# Shaping a minibinder against an MqsR family toxin

The target is an MqsR family toxin from a type II toxin-antitoxin system of Caulobacteraceae.

Target sequence: MKSRLTHDLAAIKAAFATPATLHRTLVSARDAAALGMDAAAVVAVIQALRYPADFDKSATAHRNPRQWRDSYKPVVDRTTLYLKLDDEGKFLLTSFKEA

Its site spans a helix bearing Leu26, Val27, Arg30 and Asp31, strands bearing Arg69, Lys84, Lys97 and Glu98, and a loop that includes Ala61, His62 and Arg63. Our 93-residue minibinder starts without a reliable pose on the toxin.

Starting sequence: NKIKEIIIQLIIIEIILAAIDEIIEAIPDLIDEIKELRAKIAGAEGKGDEEEIERYRRKIRRARRLLEADSRQLIILIDILIRNLERLKRILQ

This is the structural model for those sequences.
């Protein structure tokens, strides 16, 4: 675990610029839908992320100590969210839920 | 042809395995969240802050619902994996 990002936030924002380029896990898509947030809303949250203000931590995956994942806790409409992102050959949103 | 069928089936299985791995990775995070919230409730009980206790209890209920949803999704994916492994086995015979 570390307190500095592993993945450049500008690169993440470029990769997730539209709903069509929003690559995400089943879990993160399900959890965003449970919050009433469609792909465009999720893109908007990602585009509004700030480093270091919203940054939480960088940590390895539980099952792969070589795979670093960055988490963010932005506040959206008075609700703190938890986002987690990694790079599996392309950027992937692996968590999107209420913190 | 058979070689093409094998390749397609392997790709399908890899996609299913990746989906399973993502759910398995998410479960420890939820468990850790519940543990942390239980510790926060213990602290709030020491202070007698009933609103804080109820706030943490609601968060635990939400985390448990998500864990149950992950478990259900995992069972569905395991079913799909088994069916696809059986299909691959049949193609190879």
């Amino acid at each position: 675990m570390k307190s500095r990002l592993t993945h450049d936030l500008a690169a993440i924002k470029a990769a997730f610029a539209t709903p069509a380029t929003l690559h995400r896990t089943l879990v993160s898509a399900r959890d965003a839908a449970a919050l009433g947030m469609d792909a465009a809303a999720v893109v908007a949250v990602i585009q509004a992320l700030r480093y270091p203000a919203d940054f939480d931590k960088s940590a390895t995956a539980h099952r792969n100590p070589r795979q670093w994942r960055d988490s963010y806790k932005p506040v959206v409409d008075r609700t703190t969210l938890y986002l987690k992102l990694d790079d599996e050959g392309k950027f992937l949103l692996t968590s999107f839920k209420e913190a | 042809n058979k070689i093409k069928e094998i390749i397609i089936q392997l790709i399908i299985i890899e996609i299913i395995l990746a989906a399973i791995d993502e759910i398995i990775e998410a479960i420890p995070d939820l468990i850790d969240e519940i543990k942390e919230l239980r510790a926060k409730i213990a602290g709030a009980e020491g202070k007698g802050d009933e609103e804080e206790i109820e706030r943490y209890r609601r968060k635990i209920r939400r985390a448990r619902r998500l864990l149950e949803a992950d478990s259900r999704q995992l069972i569905i994916l395991i079913d799909i994996l088994i069916r696809n492994l059986e299909r691959l086995k049949r193609i190879l015979q």

All structures here come from modelling, and every effect on binding is computed from them rather than measured. Each candidate is made from the template, the best design so far, and compared with it.

## Leucine 66 to glutamine

Is binding gained or reduced with leucine 66 to glutamine?

Prediction: Reduced. The binder has no dependable pose with either residue at this helix 2 position, so contacts cannot tell us why. Leu66 stays.

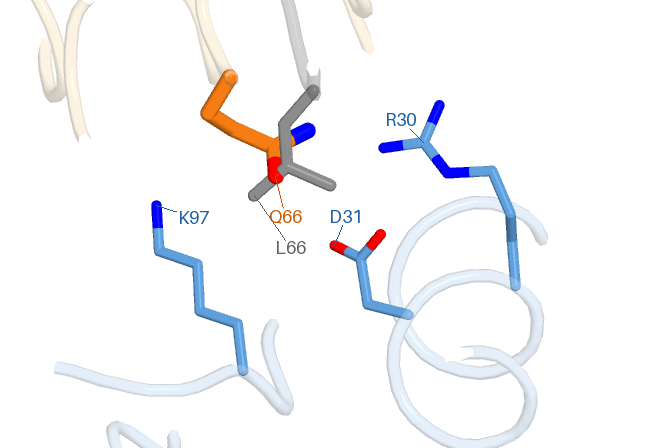
Leucine 66 to glutamine near target Arg30, Asp31 and Lys97, with the old side chain gray, the new one orange and target residues blue. Here and below, any dashes link polar atoms that lie close in one sampled model; the text follows the consensus of the predictions, so the two can differ.

## Leucine 30 to aspartate

Would mutating leucine 30 to aspartate improve our template?

Prediction: Yes, an improvement. A pose emerges, with Asp30 on helix 1 grazing target Lys97. Their opposite charges may help orient the binder. We keep Asp30.

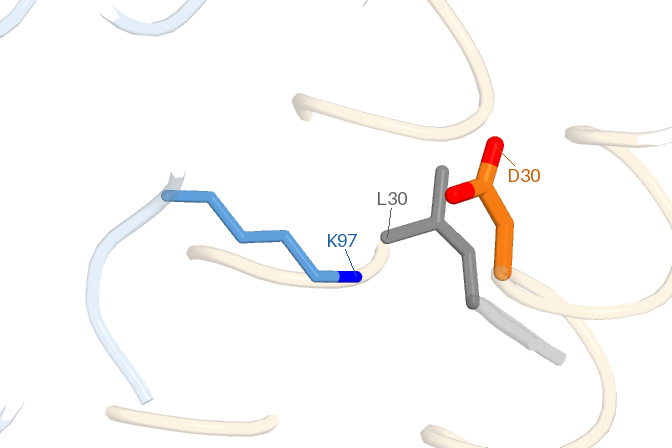
Leucine 30 to aspartate beside target Lys97.

## Proline 28 to glutamate

Does binding drop with proline 28 to glutamate?

Prediction: No, it climbs sharply. Both residues rest against target His62, but binder Glu22 takes over from Glu25 in a salt bridge with target Arg69, and Glu25 now leans on target Arg63. Proline lacks the backbone hydrogen that helices use for bonding, so its removal plausibly lets helix 1 settle. Glu28 is kept.

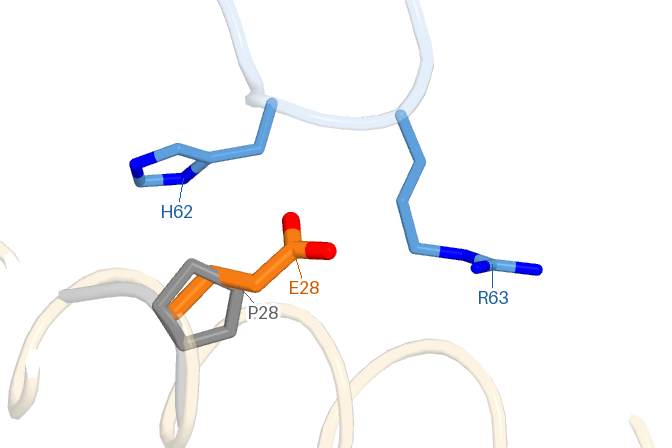
Proline 28 to glutamate with target His62 and Arg63.

## Glutamate 25 to serine

How would you rate glutamate 25 to serine for binding?

Prediction: Very harmful, most likely. Glu25 on helix 1 lies against target Ala61, His62 and Arg63, hydrogen bonding to the backbone of the last two. Serine, apparently too short for this, bonds to target Arg69 instead. Binder Glu22, Ile24 and Asp29 also lose contacts. Glu25 stays.

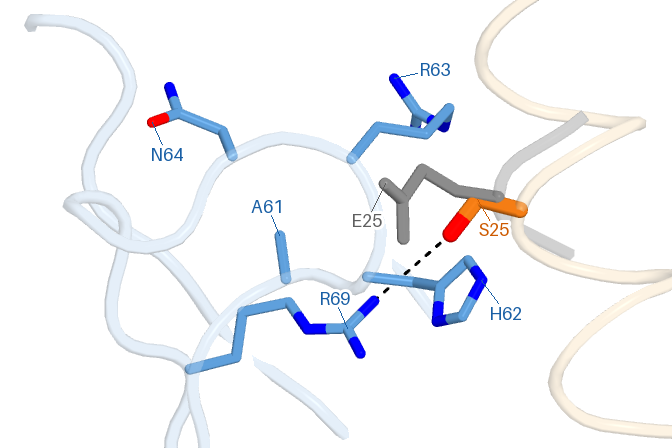
Glutamate 25 to serine with target Ala61, His62, Arg63 and Arg69.

## Glutamate 22 to alanine

How would you describe the impact of glutamate 22 to alanine?

Prediction: Negative, most likely. Alanine on helix 1 still meets target Thr25 but cannot form the salt bridge to target Arg69. Binder Glu25 picks up that bridge, seemingly without making up the loss. Glu22 remains.

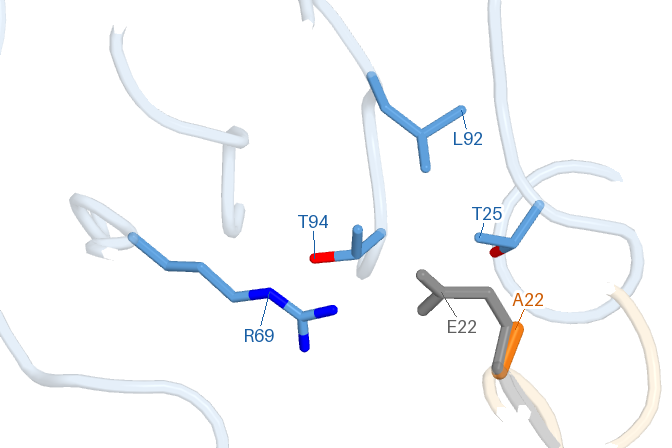
Glutamate 22 to alanine near target Thr25 and Arg69.

## Alanine 26 to leucine

Could alanine 26 to leucine cost the binder some grip?

Prediction: Yes, the grip loosens greatly. Ala26 on helix 1 nestles against target Val27, whereas with leucine the binder has no settled pose. The space probably cannot hold a larger side chain. Ala26 stays.

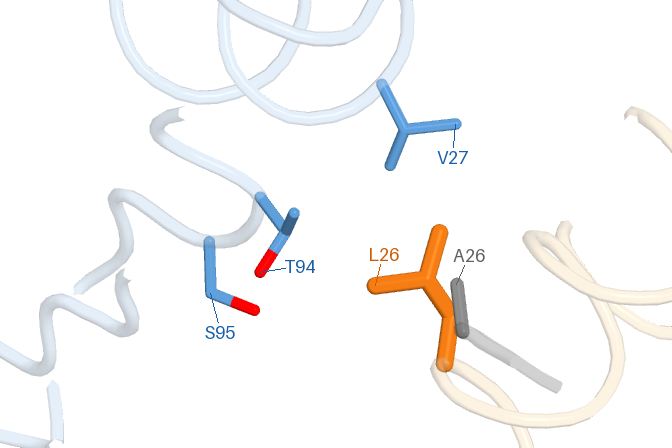
Alanine 26 to leucine among target Val27, Thr94 and Ser95.

## Lysine 59 to glutamate

Is binding gained or reduced with lysine 59 to glutamate?

Prediction: Greatly reduced. Lys59 on helix 2 brushes target Ala99, while glutamate finds no lasting partner. Binder Glu25 stops leaning on target Arg63, though binder Gln73 settles against target Leu26. These shifts hardly explain so large a loss; repulsion from the target's acidic C-terminal end is one possibility. Lys59 remains.

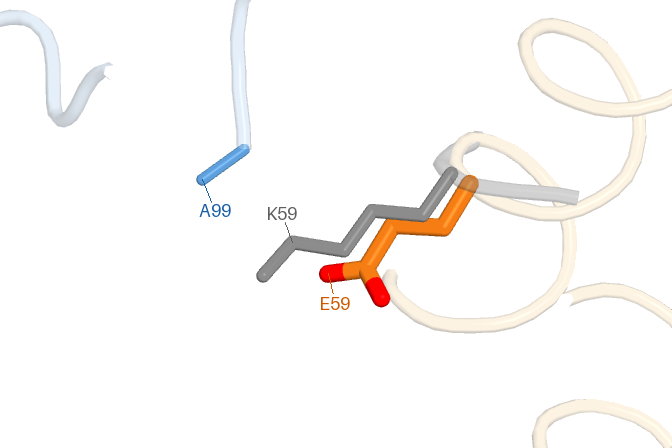
Lysine 59 to glutamate near target Ala99.

## Glutamate 28 to arginine, glutamine 73 to methionine, leucine 77 to tyrosine

Would combining glutamate 28 to arginine, glutamine 73 to methionine and leucine 77 to tyrosine improve our template?

Prediction: Yes, an improvement. On helix 2, Met73 presses against target Leu26 and Arg30, which glutamine only skims. Tyr77 keeps the contact with target Leu26, and Arg28 that with target His62, while binder Glu25 loses its packing against target Arg63. Extra nonpolar burial may help, but no single mutation can take the credit. All three go forward.

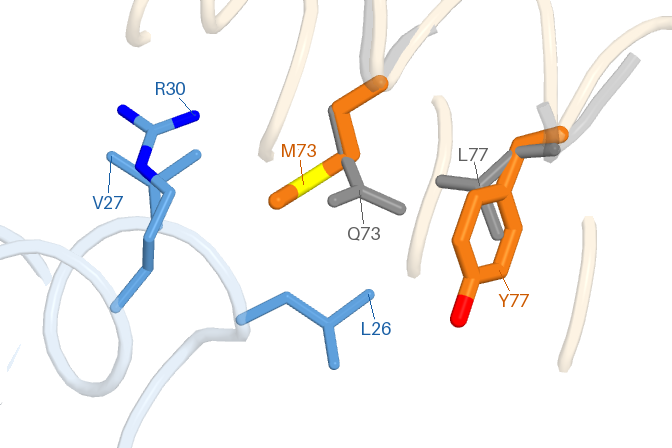
Glutamine 73 to methionine and leucine 77 to tyrosine with target Leu26, Val27 and Arg30.

## Alanine 26 to aspartate

Does binding drop with alanine 26 to aspartate?

Prediction: Yes, it drops steeply. Alanine's fit against target Val27 gives way to an uncertain pose. Since leucine fares similarly, size is the likely problem, perhaps compounded here by burying a charge. Ala26 stays.

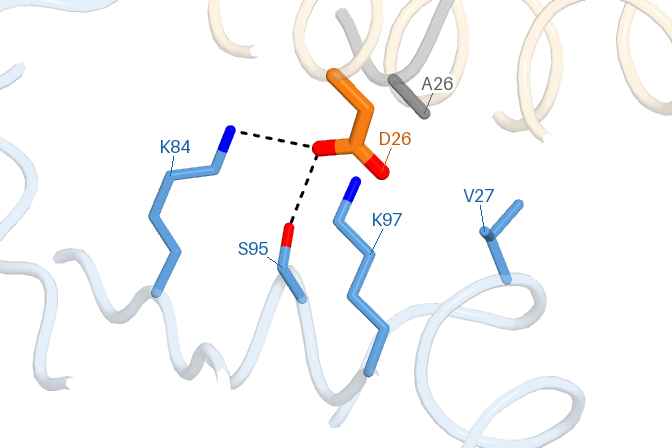
Alanine 26 to aspartate among target Val27, Lys84, Ser95 and Lys97.

## Glutamate 25 to alanine

How would you rate glutamate 25 to alanine?

Prediction: Very harmful, most likely. A methyl group cannot hydrogen bond to the backbone of target His62 and Arg63, and Ala25 holds no stable contact. Binder Glu22, Ile24 and Asp29 again lose contacts, and binder Arg28 approaches the like-charged target Arg63. We retain Glu25, which seems to position its neighbours.

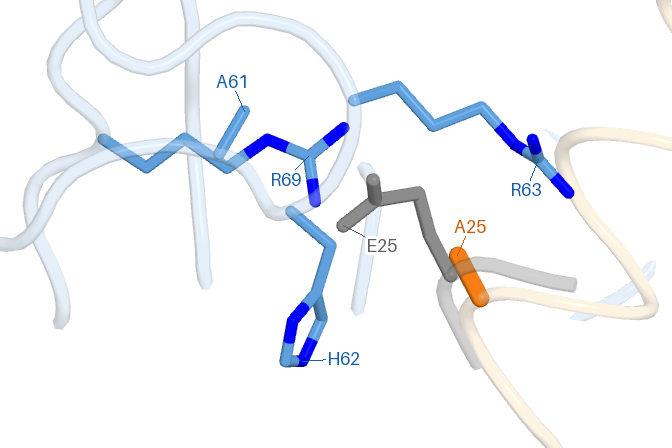
Glutamate 25 to alanine with target Ala61, His62, Arg63 and Arg69.

## Aspartate 70 to lysine

What impact does aspartate 70 to lysine have on binding?

Prediction: Strongly negative, most likely. Asp70 on helix 2 forms a salt bridge with target Arg30. Lysine instead pairs with target Asp31 and touches target Val27, while binder Asp30 gains a bridge to target Lys97. These gains apparently cannot offset replacing the arginine's partner with a positive charge. Asp70 stays.

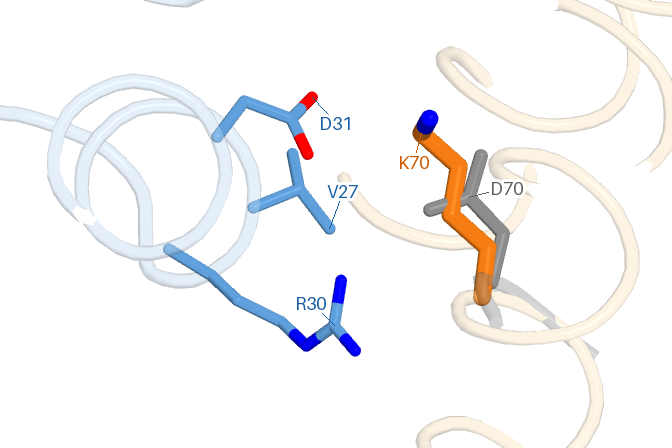
Aspartate 70 to lysine near target Val27, Arg30 and Asp31.

## Leucine 66 to tyrosine

Could leucine 66 to tyrosine cost the binder some grip?

Prediction: No, the grip tightens. Leucine only grazes target Arg30, Asp31 and Lys97. Tyrosine lies against the last two and hydrogen bonds to the backbone of target Glu98, probably thanks to its long, hydroxyl-tipped ring. Binder Asp30 gains a salt bridge to target Lys97, although binder Asp70 nears the like-charged target Asp31. Tyr66 joins the template.

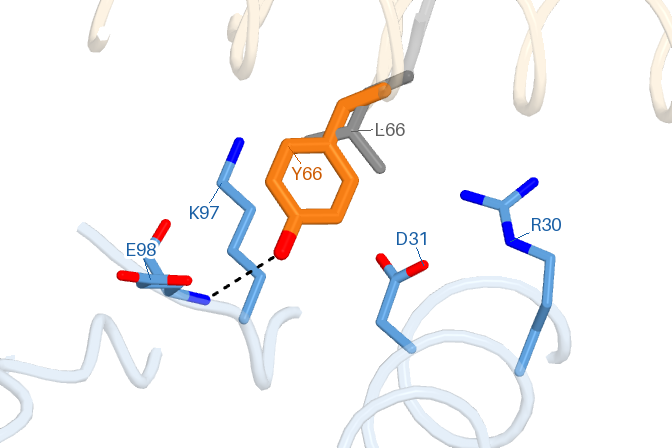
Leucine 66 to tyrosine with target Arg30, Asp31, Lys97 and Glu98.

## Alanine 19 to glutamate

Is binding gained or reduced with alanine 19 to glutamate?

Prediction: Neither; it is about unchanged. Glutamate reaches from helix 1 to rest on target Leu26, which alanine scarcely meets, but a charged group may gain little beside leucine. Ala19 stays.

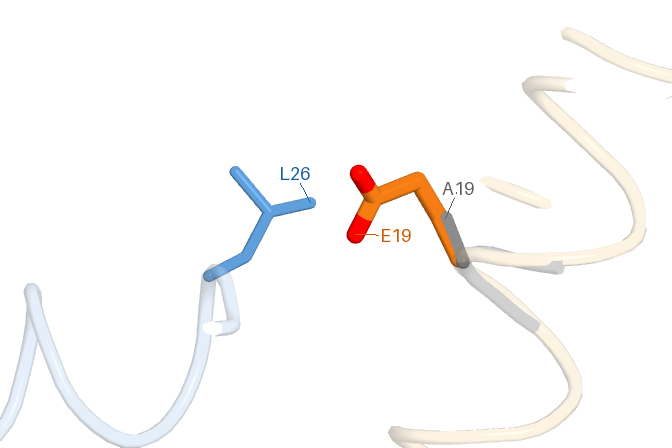
Alanine 19 to glutamate beside target Leu26.

## Asparagine 1 to histidine, alanine 19 to glutamate, glutamate 25 to serine

Would a candidate with asparagine 1 to histidine, alanine 19 to glutamate and glutamate 25 to serine improve on the template?

Prediction: No, a setback. Position 1, in a loop, stays off the target, and Glu19 again meets target Leu26. Ser25 loses glutamate's backbone hydrogen bonds, merely brushing target His62, Arg69 and Lys84, and binder Ile24 leaves target Arg63. The earlier single mutations point to serine as the likely cause. None is kept.

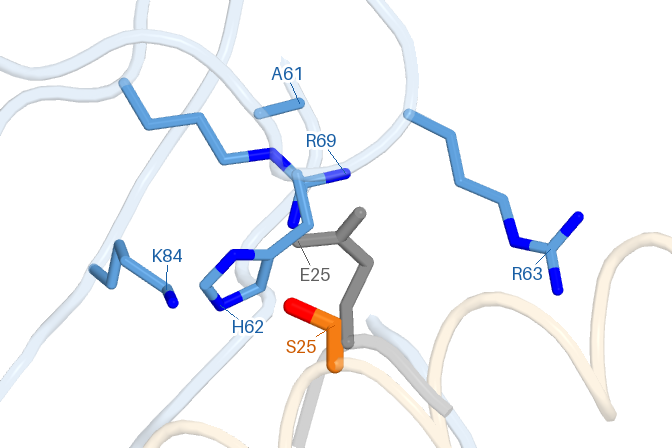
Glutamate 25 to serine with target Ala61, His62, Arg63, Arg69 and Lys84.

## Alanine 18 to threonine

Does binding drop with alanine 18 to threonine?

Prediction: No, it holds about steady. Neither residue at this helix 1 position makes lasting contact with the target. Ala18 remains.

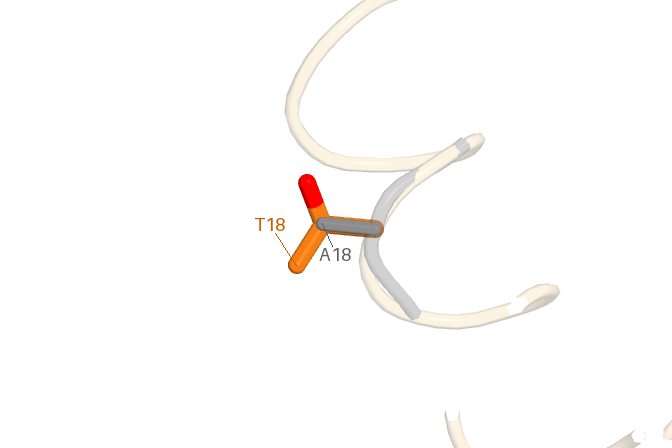
Alanine 18 to threonine, with no target residue near enough to draw.

## Glutamate 33 to leucine

How would you rate glutamate 33 to leucine?

Prediction: Neutral, most likely. Whether charged or nonpolar, this helix 1 residue has no consistent target partner. Glu33 stays.

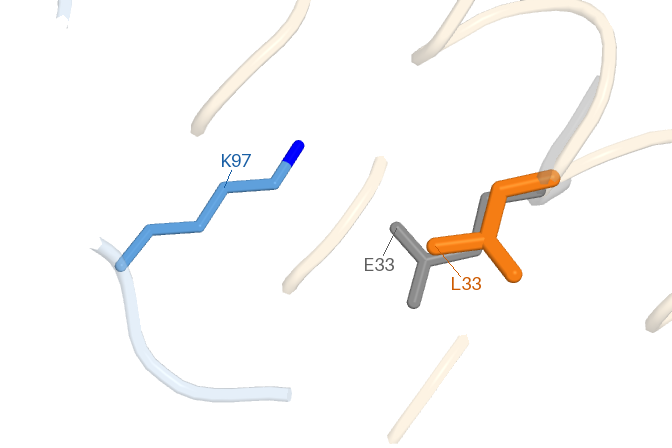
Glutamate 33 to leucine with target Lys97.

## Aspartate 70 to asparagine

How would you describe the impact of aspartate 70 to asparagine?

Prediction: Negligible, most likely. The salt bridge with target Arg30 becomes a hydrogen bond, the like-charge pairing with target Asp31 disappears, and asparagine touches target Val27. Gains and losses plausibly cancel. Asp70 remains.

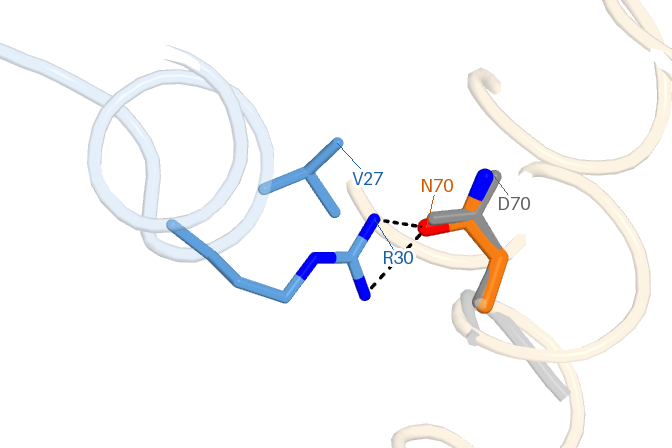
Aspartate 70 to asparagine near target Val27 and Arg30.

## Glutamate 25 to serine, with Tyr66 present

Could glutamate 25 to serine alone cost this template some grip?

Prediction: Yes, the grip loosens. Serine gives up the target loop and only skims target Arg69. Binder Glu22 loses its salt bridge, Ile24 its packing, and Arg28 drifts toward the positive target Arg63. Glutamate's reach still appears necessary, and it stays.

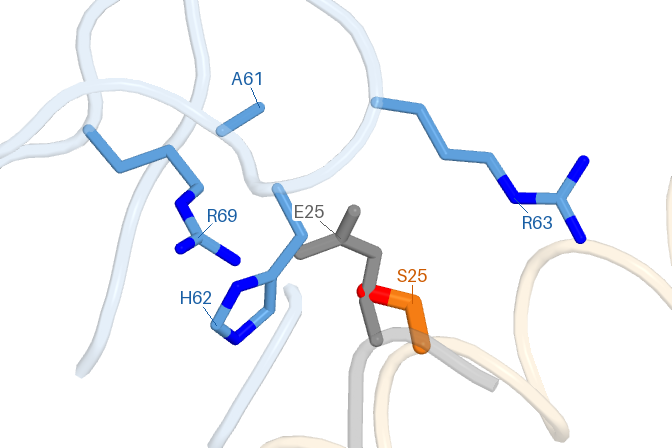
Glutamate 25 to serine beside target Ala61, His62, Arg63 and Arg69.

## Aspartate 32 to glycine

Is binding gained or reduced with aspartate 32 to glycine?

Prediction: Neither; it is much the same. Glycine loses a glancing contact between helix 1 and target His62, which presumably contributes little. Asp32 stays.

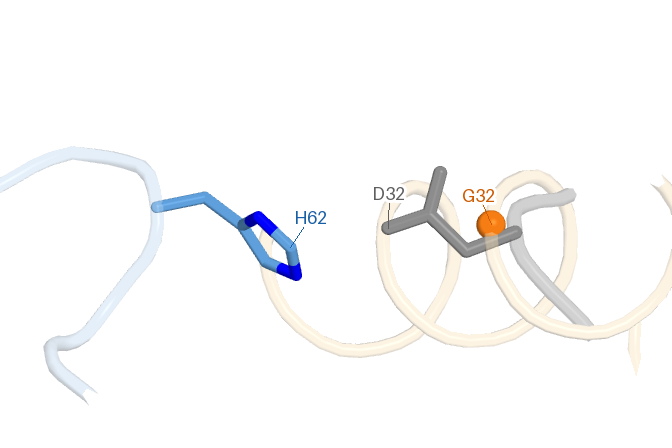
Aspartate 32 to glycine near target His62.

## What does this target want?

The best design carries Arg28, Asp30, Tyr66, Met73 and Tyr77. It is predicted to bind far better than the start, with a confidently modelled interface.

Final sequence: NKIKEIIIQLIIIEIILAAIDEIIEAIRDDIDEIKELRAKIAGAEGKGDEEEIERYRRKIRRARRYLEADSRMLIIYIDILIRNLERLKRILQ

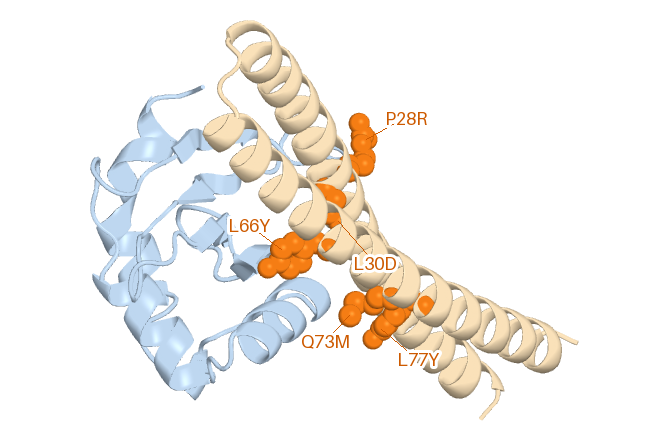
The final complex, with the target pale blue, the binder pale orange and side chains that differ from the start as orange spheres.

On helix 1, the predictions favor acidic residues around a small Ala26, which fits against target Val27. Glu25 reaches the backbone of target His62 and Arg63, while Glu22 and Asp30 pair with target Arg69 and Lys97. Binder Asp21 and Asp29 add salt bridges to target Arg63 and Lys84, though neither is tested by mutation.

On helix 2, they favor tyrosine at 66 and aspartate or asparagine at 70 to partner target Arg30. Bulky Met73 and Tyr77 cover target Leu26, their benefit seen only together with binder Arg28. The untested binder Arg62 pairs with target Glu98.

The predictions argue against shortening binder Glu22 or Glu25, enlarging Ala26, or reversing the charge at 59 or 70, and against proline at 28, leucine at 30 or glutamine at 66.